The target was a bacterial acyl-CoA thioesterase.

Target sequence: MGALTNTRRVRIEWGDCDPMGIVFFPRYLAMFDASTHYLFERALGLNKYRAMQAYDFAGMPLVDVRARFLLPSRFGDDVDIESNIGEFRRSSFVVEHRLRKGDALAVECFETRVWIRRNPDQPNEMQSQPVPDDVKAKFEVS

Starting binder: GFGFEEALEEVDERLDEIKNGARELMRDGFDPDNVDVVVERAYDPDDDALDLRISFQPRKGRRR

The two are predicted to dock like this:
Amino acid sequence: MGALTNTRRVRIEWGDCDPMGIVFFPRYLAMFDASTHYLFERALGLNKYRAMQAYDFAGMPLVDVRARFLLPSRFGDDVDIESNIGEFRRSSFVVEHRLRKGDALAVECFETRVWIRRNPDQPNEMQSQPVPDDVKAKFEVS
Amino acid sequence: GFGFEEALEEVDERLDEIKNGARELMRDGFDPDNVDVVVERAYDPDDDALDLRISFQPRKGRRR
Repeated sequence: MGALTNTRRVRIEWGDCDPMGIVFFPRYLAMFDASTHYLFERALGLNKYRAMQAYDFAGMPLVDVRARFLLPSRFGDDVDIESNIGEFRRSSFVVEHRLRKGDALAVECFETRVWIRRNPDQPNEMQSQPVPDDVKAKFEVS
Repeated sequence: GFGFEEALEEVDERLDEIKNGARELMRDGFDPDNVDVVVERAYDPDDDALDLRISFQPRKGRRR
């Protein structure tokens, strides 16, 4: 039994880069954030809007990011971003990302996020909650 | 490979830009006005690697 994995290919564009053509660090964070949402879409079979309706789910904001940069990415590179859930905790979970240039690992990233809902008694307030068991089950493969 | 020791200097010079970029990604869950963004960074010479940690901490402030 293993973790569901999603891989997406990303072309590095000028808008991702500093003037020397090297990816500026916040752009990696945006790429990984997008990959987290694609992983959930793959697992749930629903885009974010539909998932919010189906699971009483309002979002999964970041609370911690750890990244290790081993190789730079440059304008025109094609990179593969592989993502999986590494761990579910009580109301938080860790998403693992590996950004590869071909076979070479360029960036390893760990996002800690929290599963939140709107407070049903005060809809303008958000509250954390445990990830539902039927959601967690979608991230396992046999 | 690429010399990430020099990249550490760029991180230090552009730290506010990094914090602002990270803050934009958290907007959906937390009020960005009540959260401190803490960036920790270190160069690892054994692997020629840059380690970066970004954490989002509720501001310590007066509560009413």

All structures and binding effects described here were computed, and would need experiments to confirm them.

## Mutant 1

On this prediction, the binder changes L50→E, R53→T and F56→V together made binding far weaker. In the binder's second strand, L50 had rested against target F25 and F69, R53 had formed a salt bridge with target D64, and F56 had covered target L62 and V63. The mutant could not be placed reliably on the target, plausibly because it sacrificed both hydrophobic surface and charge pairing. The starting design remained the incumbent, the best so far.

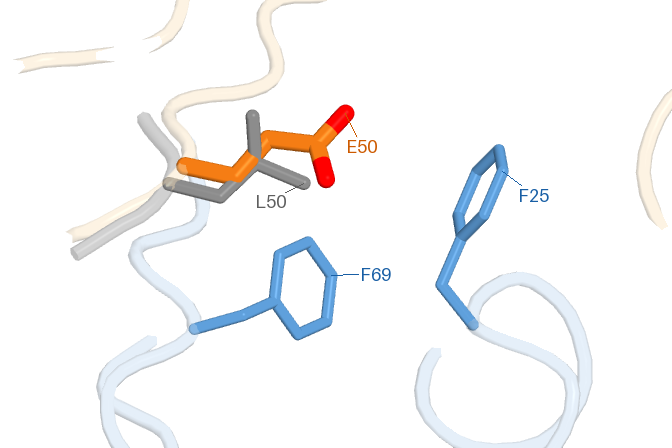
Binder L50→E is shown with the old side chain in gray, the new one in orange, and target F25 and F69 in blue. Only one of the repeated predictions is pictured each time, with dashes for its possible hydrogen bonds; the text counts only contacts that most of the models share.

## Mutant 2

The R53→H mutant was predicted to bind about as strongly as the incumbent. Histidine replaced the salt bridge to target D64 with a hydrogen bond and still lay against target R66, suggesting that a full positive charge was dispensable here. The incumbent was retained.

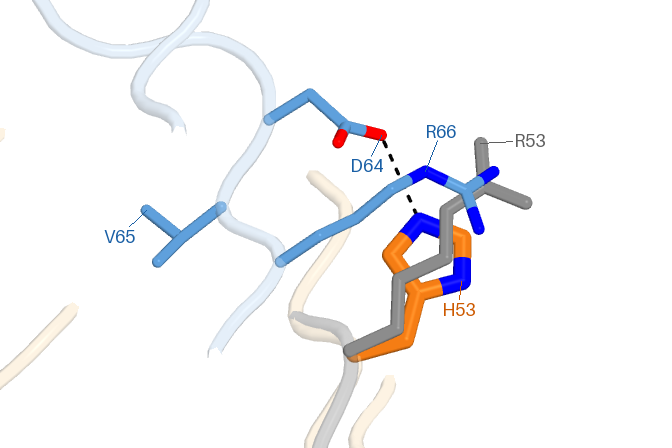
Binder R53→H is shown with target D64, V65 and R66.

## Mutant 3

Introduced together, R27→H, D47→E and R53→H were an improvement for modelled binding. Binder H53 hydrogen-bonded to target D64 and R66, while loop position 47 went from a salt bridge with target R68 to a glancing contact. Helix position 27 had no persistent target contact before or after. Since R53→H alone had been neutral, its companions presumably contributed, though the contacts did not show how. This mutant became the incumbent.

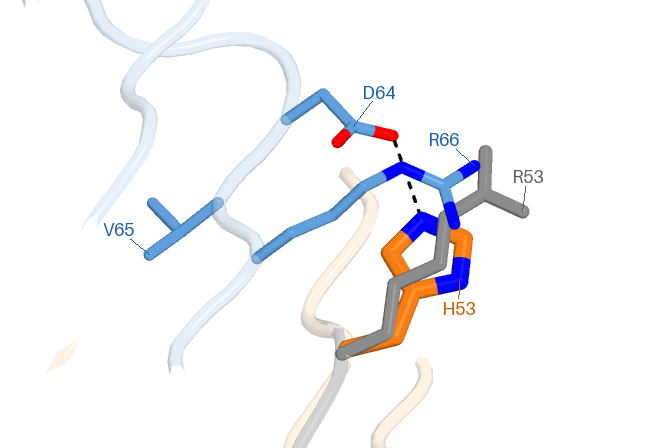
Binder R53→H appears beside target D64, V65 and R66.

## Mutant 4

When E17→A, D44→E and I54→E were introduced into the incumbent, predicted binding was greatly weakened. Binder E17 had touched target F24, D44 had paired with target R68, and I54 had packed against target L29 while its backbone bonded to target V65. No dependable complex emerged. Putting a carboxylate into the nonpolar setting of I54 was a likely cost, although its effect was not isolated. The changes were discarded.

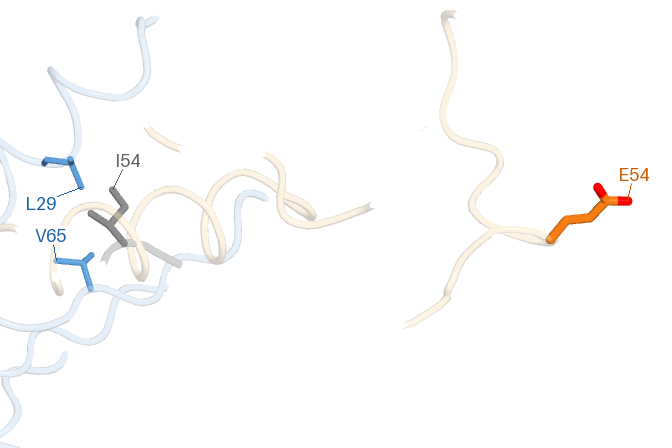
Binder I54→E is overlaid on the incumbent's pose, with target L29 and V65.

## Mutant 5

With the binder carrying F56→V, its affinity was expected to fall. Valine preserved the strand's backbone hydrogen bond and packing with target V63 but no longer reached target L62. Elsewhere, binder M26 met target V63, and binder F4 lost target L71 and P72. The smaller side chain apparently could not fill the ring's place, and F56 stayed.

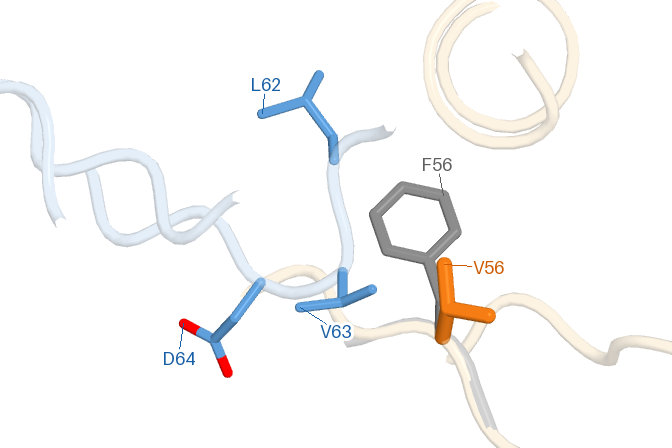
Binder F56→V is shown with target L62, V63 and D64.

## Mutant 6

By this calculation, E17→K, I18→F, A22→G and D48→A made binding much weaker. On the binder helix, E17 had met target F24, and I18 target F24 and P26; binder A22 and D48 had only grazed the target. The mutant's binding position was uncertain. Phenylalanine may have crowded the interface, or glycine may have loosened the helix. None of the changes was kept.

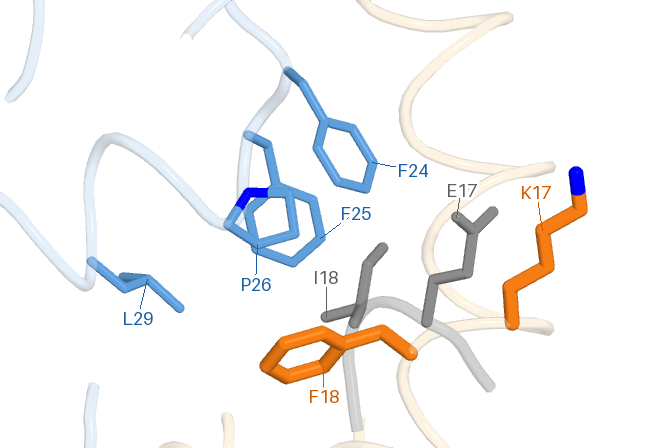
Binder I18→F and E17→K appear with target F24, F25, P26 and L29.

## Mutant 7

The I54→H mutant was predicted to bind far less strongly and was set aside. Isoleucine had combined packing against target L29 with a backbone bond to target V65, whereas histidine yielded no trustworthy arrangement. Consistent with the glutamate in mutant 4, this suggested that the strand needed a nonpolar side chain here.

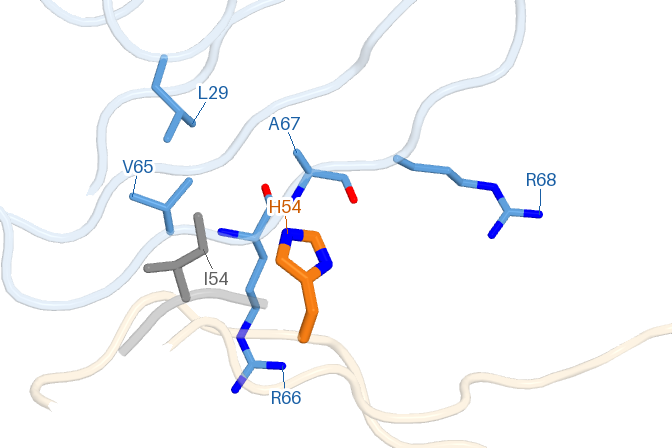
Binder I54→H is overlaid on the incumbent's pose, with target L29, V65, R66, A67 and R68.

## Mutant 8

Introduced into the incumbent, G3→T was a gain for computed binding. Neither residue made lasting contact with the target from this N-terminal loop. Elsewhere, binder E10 gained packing against target F24, while binder A49 and D51 lost theirs against target R68. Threonine, being less flexible than glycine, may have steadied the loop between binder F2 and F4. T3 was carried forward.

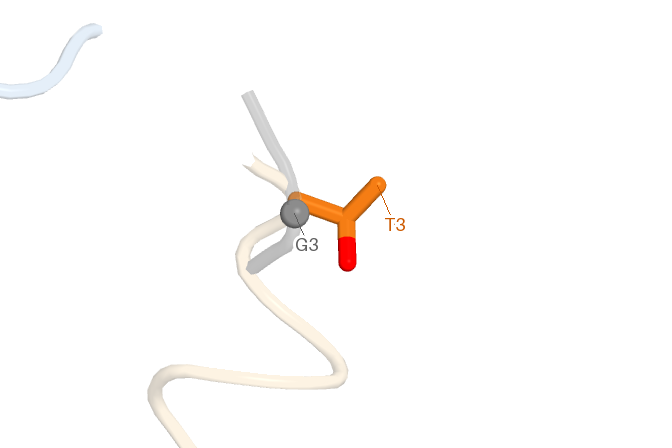
Binder G3→T is shown with no target residue near enough to draw.

## Mutant 9

When E47→D, L52→D, I54→L and F56→Y entered the incumbent, modelled binding was sharply weakened. Binder E47 had been paired with target R68. Along the binder strand, L52 had contacted target F25 and F69, I54 target L29, and F56 target L62 and V63. No reliable placement was found. An aspartate facing aromatic rings seemed the likeliest liability, but the changes could not be separated, and all were dropped.

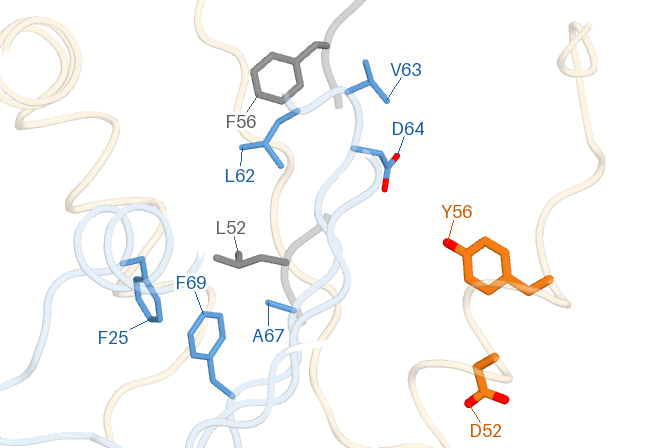
Binder L52→D and F56→Y are overlaid on the incumbent's pose, near target F25, L62, V63 and F69.

## Mutant 10

With F2→Y, F30→D and D51→M in the binder, affinity was expected to hold roughly steady. Binder Y2 still touched target I22 and P72. Loop position 30 gave up target P61 and V63, but nearby binder D28 gained contact with target G59 and M60, including a hydrogen bond to the M60 backbone. Target R68 traded salt bridges with binder D44 and D51 for packing with M51. Gains and losses may have cancelled, and the incumbent stood.

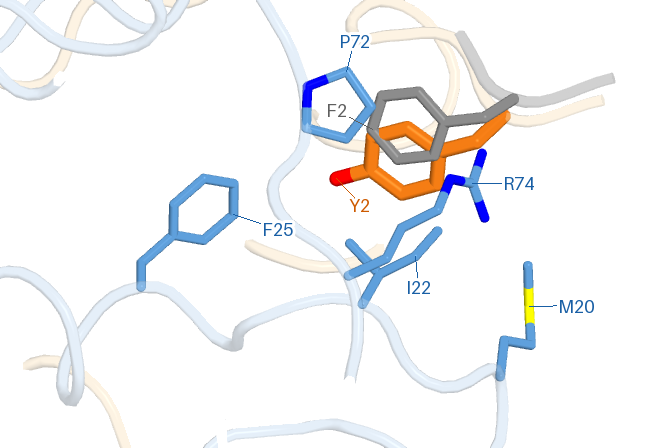
Binder F2→Y is shown with target M20, I22, F25, P72 and R74.

## Mutant 11

On this prediction, D48→Y made binding far weaker. At this strand position, aspartate and tyrosine alike only brushed target F69 and L70, so local contacts did not explain the drop. The effect may have been indirect: binder F4 lost target L71 and P72, and binder A7 lost target F25, although binder I18 and A49 gained contacts. D48 was retained.

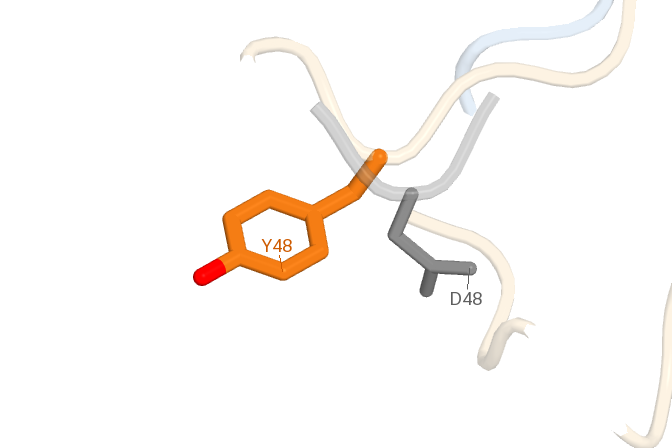
Binder D48→Y is shown with no target residue close enough to include.

## Mutant 12

The mutant combining E17→K, D28→L and F30→W was computed to bind less strongly. Leucine removed binder D28's salt bridge with target K48 and scarcely reached target P61, against which binder W30 packed. Binder K17 still met target F24, but binder E10 and I18 no longer did. Either the lost charge pair or the poorer cover of that ring could have mattered. The mutant was rejected.

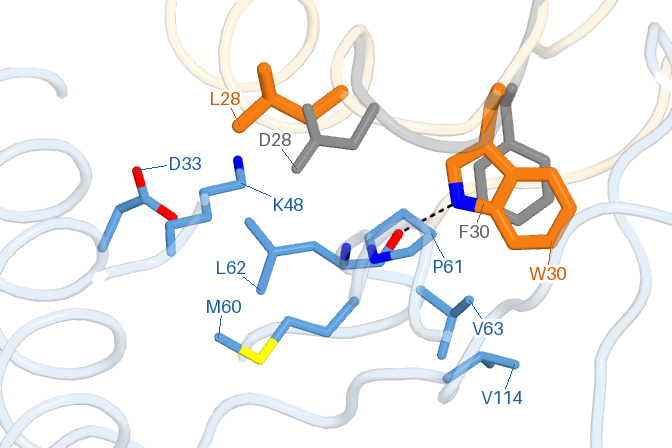
Binder D28→L and F30→W appear with target residues including K48, M60, P61 and V63.

## Mutant 13

Introduced alone, E17→S was a setback for predicted binding. Serine still touched target F24, yet binder E10 and I18 again lost that ring, with I18 gaining target F25. Serine is shorter than glutamate and a poorer helix former, so it may have altered how the helix sat. E17 stayed.

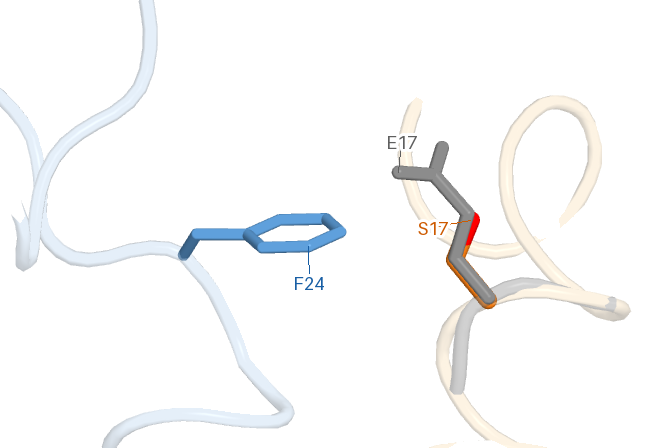
Binder E17→S is shown with target F24.

## Mutant 14

When F2→K, E47→D and H53→R were introduced, computed binding was severely weakened. Lysine abandoned binder F2's contacts with target I22 and P72. Binder D47 kept the salt bridge to target R68, and R53 paired with target D64 while lying near the like-charged target R66. Because arginine and histidine had performed similarly in mutant 2, the lost aromatic packing was a plausible but unproven cause. The incumbent was unchanged.

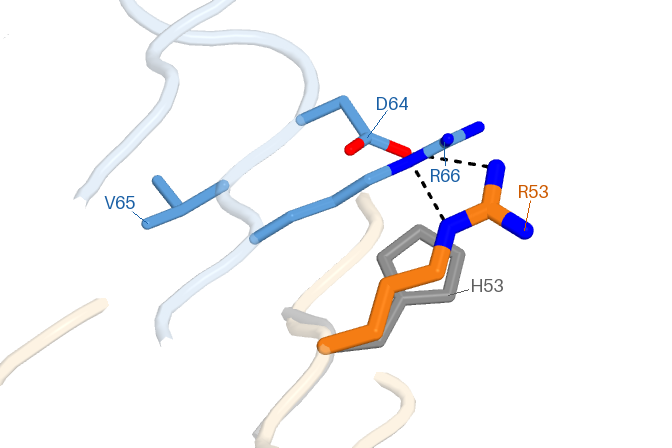
Binder H53→R is shown with target D64, V65 and R66.

## Mutant 15

With the binder carrying E47→V, L50→Y and L52→I, its affinity was expected to fall steeply. Valine removed the salt bridge to target R68, and binder Y50 held target F69 but lost target F25. Binder I52 preserved leucine's contacts. Binder F4 also came away from target F69, L70 and L71, suggesting a disturbed hydrophobic cluster that new packing by binder I18 and A49 could not offset. No change was adopted.

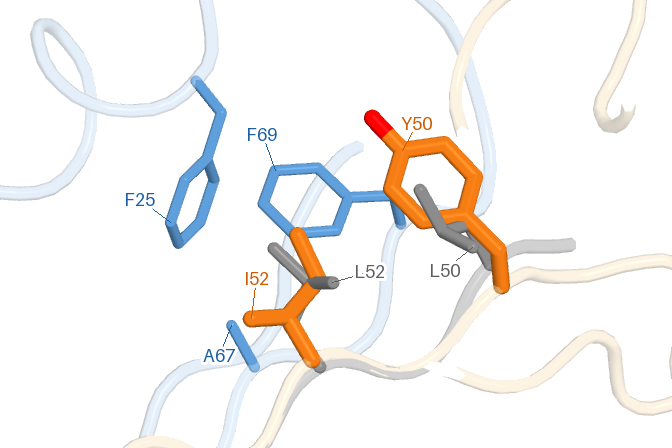
Binder L52→I and L50→Y appear with target F25, A67 and F69.

## Mutant 16

By this estimate, E17→P made binding much weaker. Proline touched target F24, but binder E10 and I18 lost that ring, as they had in mutants 12 and 13, and binder L25 lost target A30. Proline lacks the amide hydrogen needed for helical hydrogen bonding, so a distorted helix could explain why it cost more than serine. E17 was again retained.

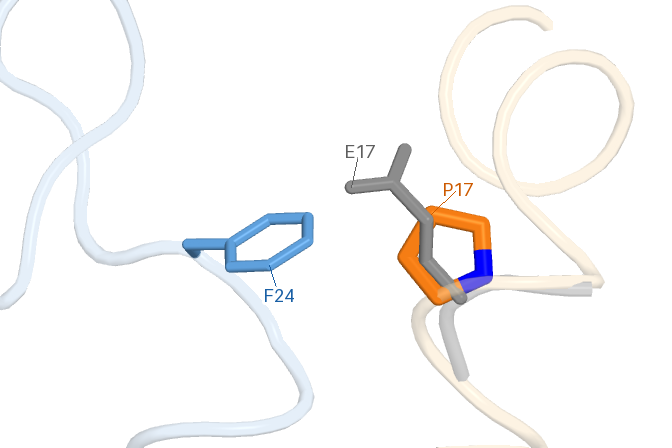
Binder E17→P is shown with target F24.

## Mutant 17

The V11→A mutant was predicted to bind more strongly. Alanine maintained valine's contact with target F25, and binder I18 now reached that ring too. The latter contact had also appeared in poorer mutants, but here it came without losses elsewhere. A smaller residue that favors helices may have let the helix settle more comfortably. A11 joined the incumbent.

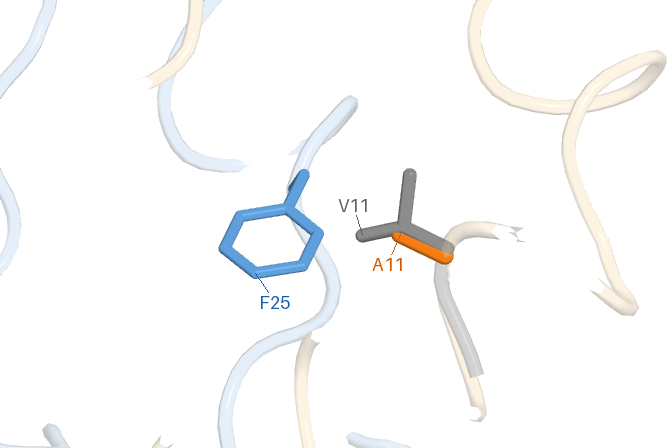
Binder V11→A is shown with target F25.

## Mutant 18

Introduced together, E9→K, N20→D, G21→A and N34→L were an improvement for modelled binding. Binder A21 packed against target P26, which glycine had only skimmed, while the other changed positions made no sustained target contact. A backbone hydrogen bond appeared between binder L25 and target L62, and that between binder F56 and target V63 disappeared. Alanine's methyl group plausibly filled a gap and stabilized the helix, though it was never tested alone. All four changes were kept.

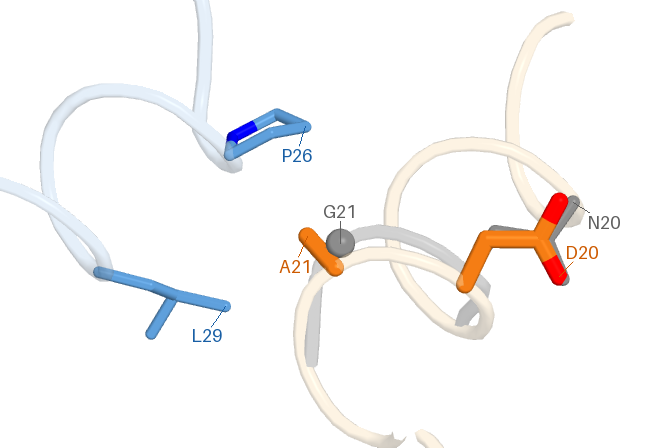
Binder G21→A and N20→D appear with target P26 and L29.

## Mutant 19

When F2→Y was introduced into the incumbent, predicted binding was weakened. Tyrosine still lay against target I22 and P72, but binder I18 lost target F25, and binder L25 lost its backbone bond to target L62. The hydroxyl may have shifted the fit, a cost perhaps absent or masked in the different background of mutant 10. F2 stayed.

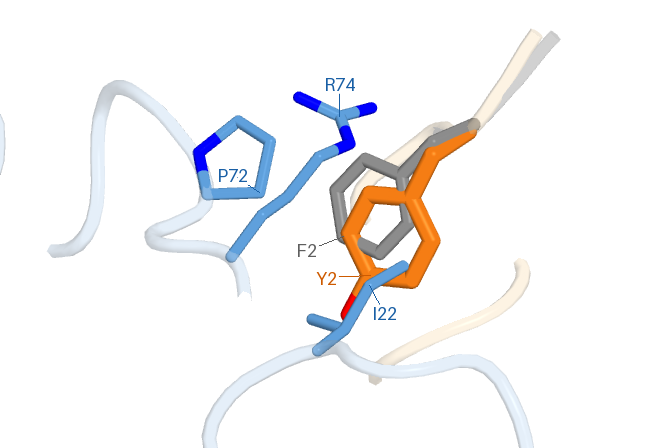
Binder F2→Y is shown with target I22, P72 and R74.

## The resulting design

The best design was mutant 18, predicted to bind far better than the start. It had accumulated G3→T, E9→K, V11→A, N20→D, G21→A, R27→H, N34→L, D47→E and R53→H.

Final binder: GFTFEEALKEADERLDEIKDAARELMHDGFDPDLVDVVVERAYDPDEDALDLHISFQPRKGRRR

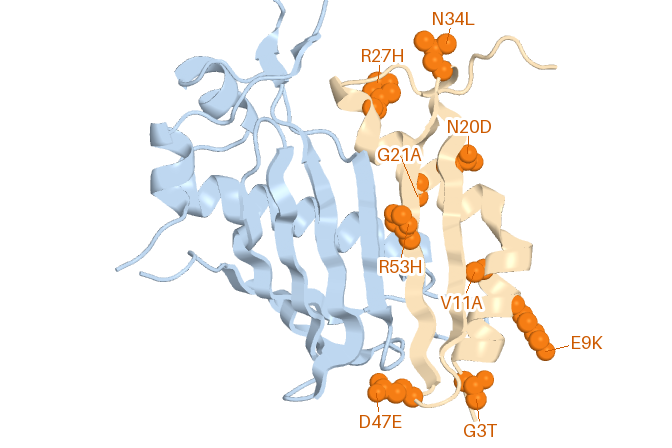
The final complex is shown with the target in pale blue, the binder in pale orange, and side chains differing from the start as orange spheres.

The predictions favored a binder strand paired with the target backbone at V65, A67 and F69 and bearing hydrophobic side chains: leucines at 50 and 52 by target F25, isoleucine at 54 against target L29, and phenylalanine at 56 over target L62 and V63. Polar residues complemented these, with binder H53 meeting target D64 and R66, and acidic binder residues 44, 47 and 51 around target R68.

On the binder helix, they favored E17 and I18 against target F24, alanine at 11 facing target F25 and, less certainly, alanine at 21 facing target P26. Binder L25 covered target L29 and L62, and D28 paired with target K48. At the binder's N-terminus, the preferred arrangement was threonine between F2 and F4, whose rings lay around target P72.

The predictions argued against histidine at binder position 54, valine at 56, serine or proline at 17, and tyrosine at 2 or 48. Charged residues at binder positions 2, 50, 52 and 54 also seemed best avoided, although each was tried only alongside other changes.